The target is a ROK family protein from the FCB group.

Target sequence: MILAIDIGGTQYRLAAVDARGVIKRLVRGKTDAGAGASWMIEQIVGKGSRLCREWTFEACGIGFGGPVDFDEQRVISSTHVLGWDDLPLGEVIGDALGIPAVFDNDANLGALGELTFGAGRGCRHLVYYTISTGIGGGVILDGEIYRGANGQAGELGHVPILIDGPVCACGNRGCLEALCSGPSIARRAMEALRSGARSPRLRETLREEDEVSAKDVAEAAEMGDSLGRALMRETVDYLSLGVAAAVNAFAPDRVVVGGGVARAGRILLDPLRTAVASRVMPVHRDLVHISRATRGDRSVLLGASALARRSL

Starting minibinder sequence: MSIWEEVLEVYGIHPSSPELAREQARILDIVLRPKLERLFGEGQSDEDFERFLERFVEERRERNRRRR

Here is the predicted structure of the unmutated complex.
């Protein structure tokens, strides 16, 4: 039995996970970023200690929503939450719970979770995207997370795809995230509606909810709304640039796409496959395999459990 | 140096500001109190905890020297 922990920006989760990837117990809470890292550690130690009284854990795996020095098992930094900088999180949690602990970046563990238990099973080379409020990425090469020279490889959401594109939260311009995240899709929808674009469905949503989400756009597209379809085509065009670049660079067995935006399903993924196949080198066309993540919002927890088990 | 400065040091933590140091010391207090209770039972005094921290620091300094 492995204790898996996911430290996210909006929520945190702890899970008891067996060797087959079955979650036997899941507890969660809402993240209070204003309360500092000490508050988060207190929640994890409290809930984790209770789980340790119920279950015997061999190890603990932790997904962290921020940059990680994996080799040193340290958090690199957090700009929004006091206390994380240079914290040896694996050793800290291990000492608190009395079990070996290891941690990595959450998107890397999303990739590992899909490789081990999800859409990436049977692959040796996997490219993973999670598309929601941002775009996270992970790269698996030869069955292992590729971390690069400084541990920060796989930041696929920050690959620039548009010169003079929109400003990204990272400070650069034209990142894949700045064009294809849920908020980016929603922003373009709102801009079009304010400019007078015809969309009875999205205008009704705006009137009822005071905003339009990426989910609303995808649903409108699925129902034949011309604005919804145009916005989804534009998103696919931008996303395919980043995905085709990754296919040309890594030649993966499969590209796995998760996160809330991937819930659009075929309205996103079918045209994405076509667009990517048209953009890769000819030698890669028959190797373009794009799948939706199958572990949903649990990919990180399952990846954390797999990481911990690999470290035994 | 204070006991908390020594505890931070054996974890390899070198805070860049006093505010960060206080937050990270609070983290280690939260972490090490359960460890004391697992080893020696509930109901440990603040003095018991201080002695535990002193021993903990000494043991971690020895471990860290061996890893060099």
């Amino acid at each position: 039995m492995i204790l898996a922990i996911d430290i996210g920006g909006t929520q945190y989760r702890l899970a008891a996970v067996d060797a087959r990837g079955v979650i036997k117990r899941l507890v969660r809470g809402k993240t209070d970023a204003g309360a500092g890292a000490s508050w988060m550690i207190e929640q994890i130690v409290g809930k984790g200690s209770r789980l340790c009284r119920e279950w015997t854990f061999e190890a603990c795996g932790i997904g962290f929503g921020g940059p990680v020095d994996f080799d040193e098992q340290r958090v690199i930094s957090s700009t929004h939450v006091l206390g994380w900088d240079d914290l040896p999180l694996g050793e800290v949690i291990g000492d608190a719970l009395g079990i070996p602990a290891v941690f990595d970046n959450d998107a890397n563990l999303g990739a590992l979770g899909e490789l081990t238990f999800g859409a990436g099973r049977g692959c040796r080379h996997l490219v993973y995207y999670t598309i929601s409020t941002g775009i996270g990425g992970g790269v698996i090469l030869d069955g292992e997370i590729y971390r690069g020279a400084n541990g920060q490889a796989g930041e696929l959401g920050h690959v620039p795809i548009l010169i003079d594109g929109p400003v990204c939260a990272c400070g650069n311009r034209g990142c894949l995230e700045a064009l294809c995240s849920g908020p980016s899709i929603a922003r373009r929808a709102m801009e079009a509606l304010r400019s007078g674009a015809r969309s009875p469905r999205l205008r009704e949503t705006l009137r009822e909810e005071d905003e339009v989400s990426a989910k609303d756009v995808a649903e409108a597209a699925e129902m034949g709304d011309s604005l919804g379809r145009a916005l989804m085509r534009e998103t696919v065009d931008y996303l395919s640039l980043g995905v085709a670049a990754a296919v040309n660079a890594f030649a993966p067995d499969r590209v796995v796409v998760g996160g809330g935006v991937a819930r659009a399903g075929r309205i996103l993924l079918d045209p994405l496959r076509t667009a990517v196949a048209s953009r890769v080198m000819p030698v890669h066309r028959d190797l373009v395999h794009i799948s939706r993540a199958t572990r949903g919002d649990r990919s990180v927890l399952l990846g954390a459990s797999a990481l911990a088990r690999r470290s035994l | 140096m204070s006991i908390w400065e020594e505890v931070l040091e054996v974890y390899g933590i070198h805070p860049s500001s006093p505010e960060l140091a206080r937050e990270q010391a609070r983290i280690l207090d939260i972490v090490l109190r359960p460890k004391l209770e697992r080893l020696f039972g509930e109901g440990q005094s603040d003095e018991d905890f201080e002695r535990f921290l002193e021993r903990f620091v000494e043991e971690r300094r020895e471990r860290n020297r061996r890893r060099r």

All structures and binding effects described here are computed rather than measured.

## Mutant 1

I to L at position 30 and R to L at position 60: predicted binding deteriorates sharply versus the starting design, which remains the current lead. In binder helix 2, L30 still touches target S38 and E42 but loses I41. In helix 3, L60 cannot replace the arginine's salt bridges to target E91 and D95. Either loss could account for the decline.

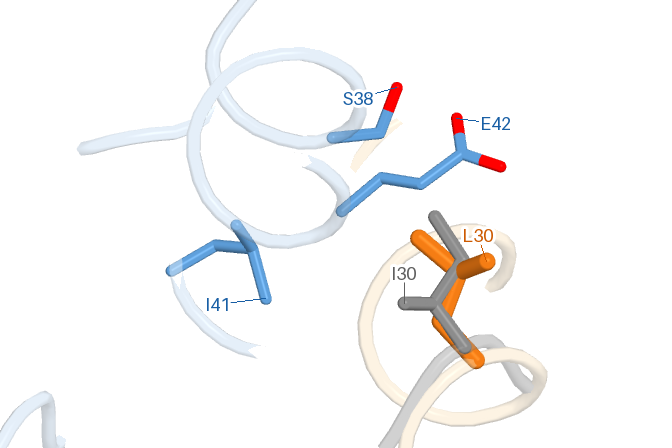
I to L at position 30, with the old side chain gray, the new one orange, and target S38, I41 and E42 blue. Dashes in these pictures mark polar contacts in a single prediction; only those that persist from model to model count as bonds in the text.

## Mutant 2

As long as it carries Y to F at position 11, R to H at 26, I to L at 27 and I to V at 30, the binder is expected to fall far short of the current lead. Binder F11 keeps the ring packing but lacks the hydroxyl that bonds to target D95, and V30 no longer reaches target S38. H26 and L27 retain their predecessors' partners. No single mutation can be blamed.

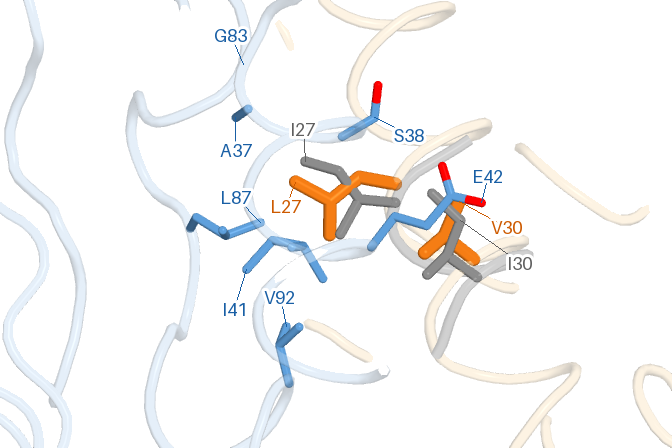
I to L at position 27 and I to V at 30, near target A37, S38, I41, E42 and L87.

## Mutant 3

For binding to the target, R to L at position 38 with R to Y at 60 is predicted to be harmful. Binder L38 forfeits hydrogen bonds to the backbone of target D95 and A96. Y60 trades its salt bridges for packing and a hydrogen bond with target E91, and binder R63 also loses its bridge to E91. Neutral contacts appear to be a poor substitute at this acidic patch.

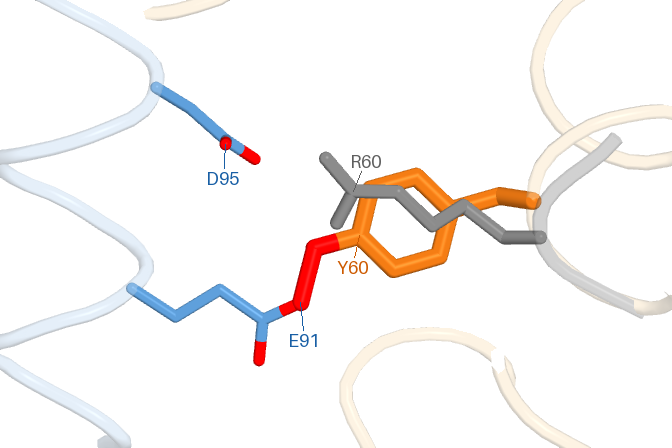
R to Y at position 60, beside target E91 and D95.

## Mutant 4

The modelled affinity conferred by Y to V at position 11 and F to Y at 56 trails that of the current lead by a wide margin. Binder V11 preserves a backbone hydrogen bond to target R74, but loses the ring's packing against P88, E91 and V92 and its bond to D95. Binder V31 and R60 also release D95. Position 56 only grazes the target either way, so position 11 is the likelier cause.

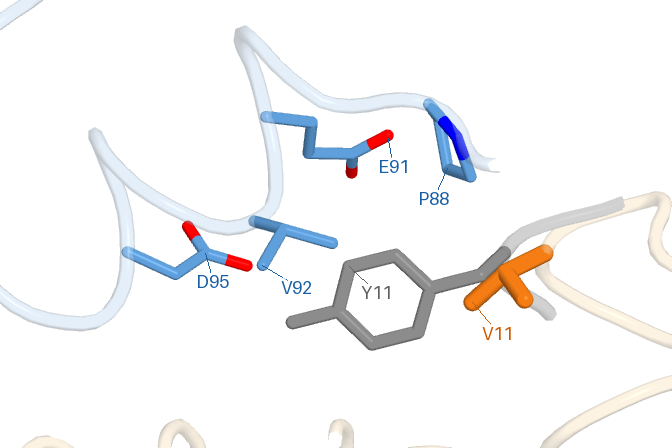
Y to V at position 11, with target P88, E91, V92 and D95.

## Mutant 5

The takeaway for S to N at position 17 and V to A at 31 is that predicted binding improves, and both mutations are carried forward. Binder position 17 makes no stable contact before or after. A31 largely withdraws from target V92, D95 and A96, while binder I27 gains target G83 and L28 gains V92. The smaller side chain may let helix 2 settle more favorably, although its effect is not isolated.

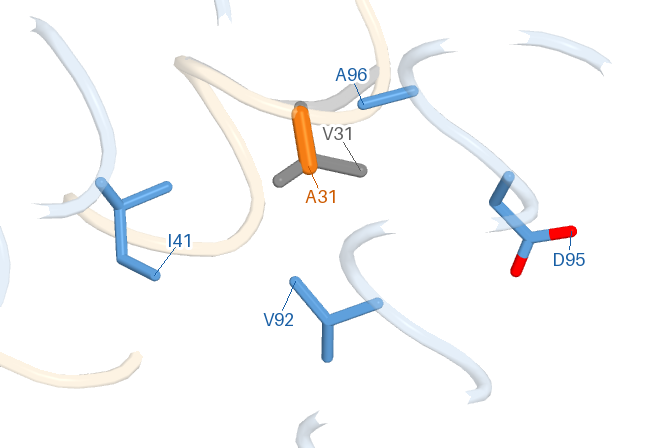
V to A at position 31, facing target I41, V92, D95 and A96.

## Mutant 6

I to A at position 13, E to D at 19, E to A at 23 and L to V at 32: computed binding deteriorates greatly versus the current lead. The mutant cannot be placed reliably, so its contacts are unknown. In the lead, binder I13 rests on target P88, E19 on L82, and E23 hydrogen-bonds to the backbone of target A37 and S38 and to the S38 side chain. Alanine cannot form that network, a plausible reason for the drop.

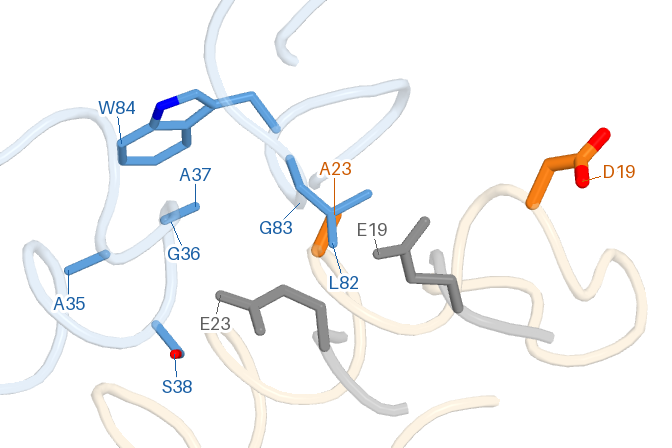
E to A at position 23 and E to D at 19, overlaid on the lead's pose near target A37, S38, L82 and G83.

## Mutant 7

With Q to Y at position 24, R to N at 26, I to G at 27 and F to K at 56 included, the binder is predicted to underperform the current lead severely. No dependable binding mode emerges. Glycine removes the side chain that lies against target A37, S38, I41, G83 and L87, and may weaken the helix. Tyrosine replaces the amide that bonds to the backbone of target G83 and D85.

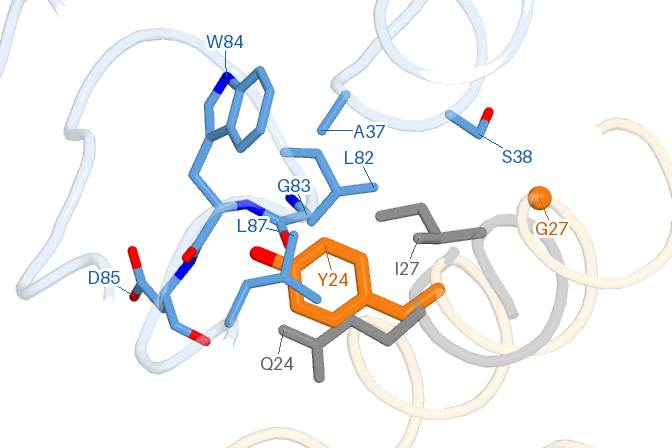
I to G at position 27 and Q to Y at 24, overlaid on the lead's pose near target A37, G83, D85 and L87.

## Mutant 8

For modelled binding, the combination of E to M at position 23, Q to R at 24, P to Y at 34 and R to F at 60 is very harmful. Binder M23 retains only target L82, F60 abandons the salt bridges, and E19 and L20 lose their packing. R24 keeps the backbone hydrogen bonds, and Y34 extends from target V45 to G46 and S49, but this added contact evidently does not compensate.

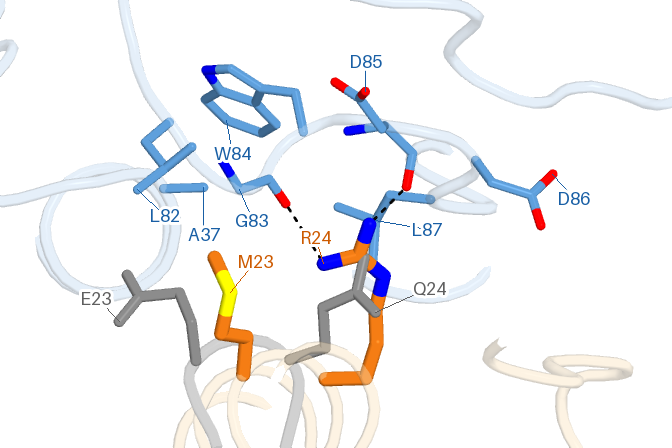
E to M at position 23 and Q to R at 24, beside target A37 and the loop from L82 to L87.

## Mutant 9

The predicted affinity conferred by Y to W at position 11 and R to W at 38 falls far below that of the current lead. Binder W11 still covers target P88 and V92 but loses E91 and the hydrogen bond to D95. W38 touches target G98 instead of bonding to the backbone of D95 and A96, and binder L28 leaves V92. Aromatic bulk seems unable to replace these polar interactions.

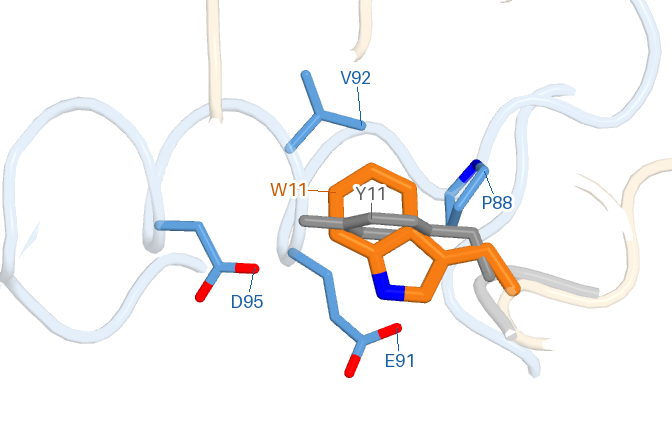
Y to W at position 11, with target P88, E91, V92 and D95.

## Mutant 10

For I to L at position 13, E to A at 19, I to V at 27 and P to A at 34, the result is improved predicted binding, and this mutant becomes the current lead. Binder L13 spreads from target P88 onto D86 and L87. V27 gives up only target G83, A19 mostly leaves L82, and position 34 shifts from target V45 to A96.

Binder E23, K35 and R38 gain packing against target G36, D95 and L97, respectively, while binder G12 loses its backbone bond to R74. Removing proline may regularize helix 2, but the gain belongs to the mutations as a set.

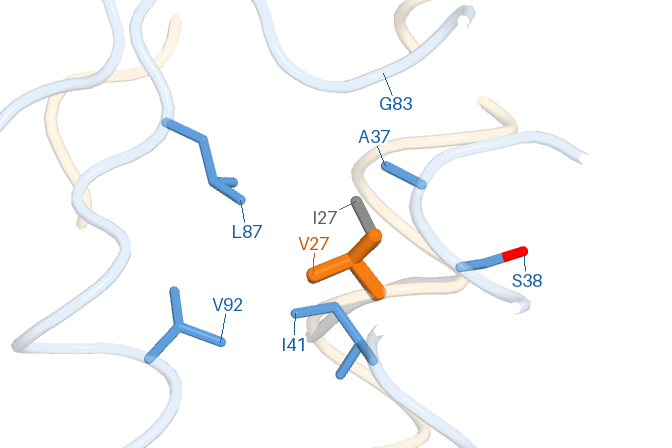
I to V at position 27, among target A37, S38, I41 and L87.

## Mutant 11

K to M at position 35 and D to E at 48: computed binding holds about steady versus the current lead, and neither mutation is kept. Binder M35 still lies against target D95 but loses the salt bridge, while position 48 has no lasting contact in either form. The charge at position 35 therefore appears dispensable.

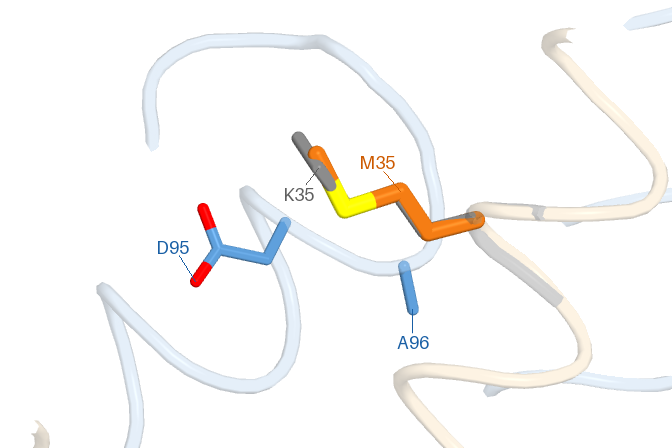
K to M at position 35, beside target D95 and A96.

## Mutant 12

When Y to N at position 11, A to M at 31, F to N at 56 and R to Y at 63 are included, the binder is expected to fare far worse than the current lead. Binder N11 keeps only its backbone bond to target R74, and Y63 loses the bridge to E91. M31 fills in against target V92, D95 and A96, yet binder K35 loses D95 and Q24 loses its bond to G83. Bulk at position 31 may displace helix 2.

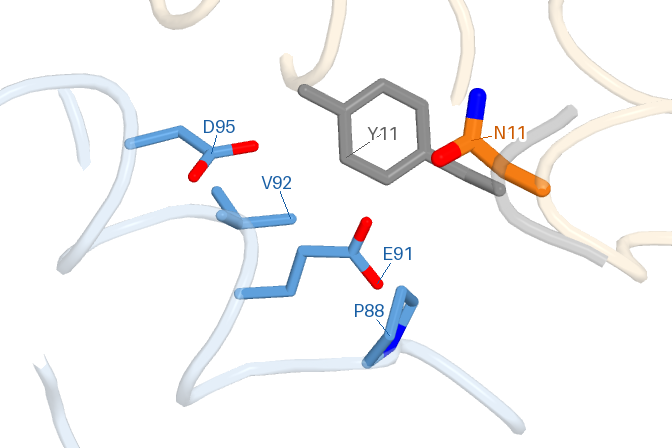
Y to N at position 11, with target P88, E91, V92 and D95.

## Mutant 13

For target binding, L to K at position 13, E to K at 23, A to P at 31 and F to L at 56 are together predicted to be highly damaging. The model finds no trustworthy placement. Binder K23 puts a positive charge where glutamate accepts hydrogen bonds from target A37 and S38, K13 adds charge to a packing site, and P31 may distort helix 2.

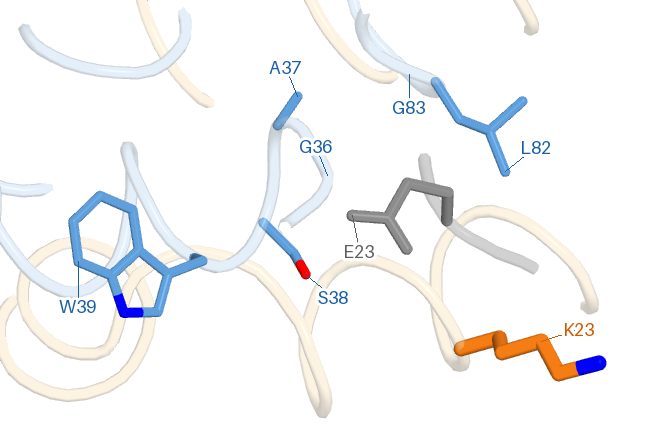
E to K at position 23, overlaid on the lead's pose near target G36, A37, S38 and L82.

## Mutant 14

The computed affinity conferred by E to D at position 23 and R to L at 26 lags far behind that of the current lead, and the bound arrangement is uncertain. Binder R26 only brushes target S38 in the lead, which points to position 23 without proving it. Aspartate keeps the charge but may be too short to reach target A37 and S38.

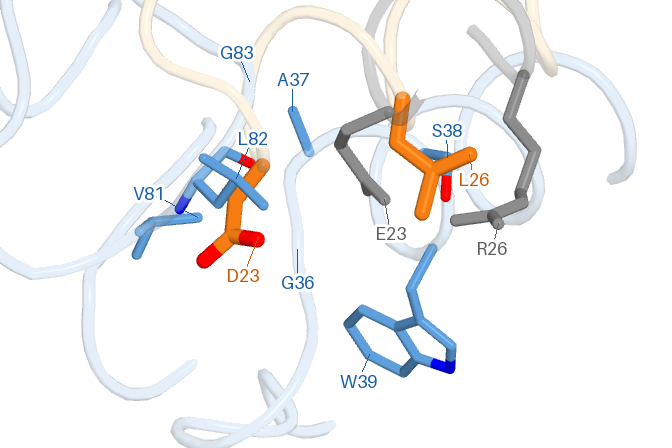
E to D at position 23 and R to L at 26, overlaid on the lead's pose near target A37, S38, L82 and G83.

## Overall design and target preferences

Mutant 10, which includes the mutations of mutant 5, is the best design and is predicted to bind better than the start.

Final sequence: MSIWEEVLEVYGLHPSNPALAREQARVLDIALRAKLERLFGEGQSDEDFERFLERFVEERRERNRRRR

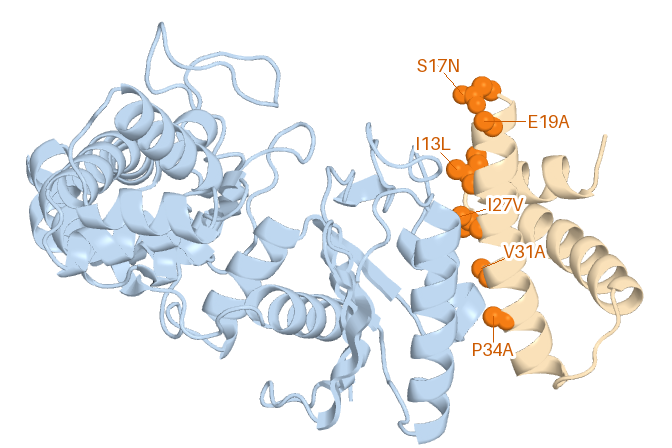
The final complex, with the target pale blue, the binder pale orange and side chains that differ from the start as orange spheres.

Because every mutant combines mutations, preferences at single positions are inferences. The predictions favor binder E23 for hydrogen bonding at target A37 and S38, and Y11 for ring packing on target P88, E91 and V92 with a hydroxyl for D95. They also favor arginine at position 38, facing the backbone of target D95 and A96, and at 60 and 63, facing the acidic patch around E91. Binder Q24 adds hydrogen bonds to the target loop at G83 and D85.

Between these anchors, the predictions favor moderate aliphatic side chains (binder L13, L20, V27, L28 and I30) and alanine at 31 and 34. They disfavor shortening, neutralizing or reversing the charge of E23, replacing Y11, exchanging the anchoring arginines for neutral residues, and placing glycine or proline within helix 2.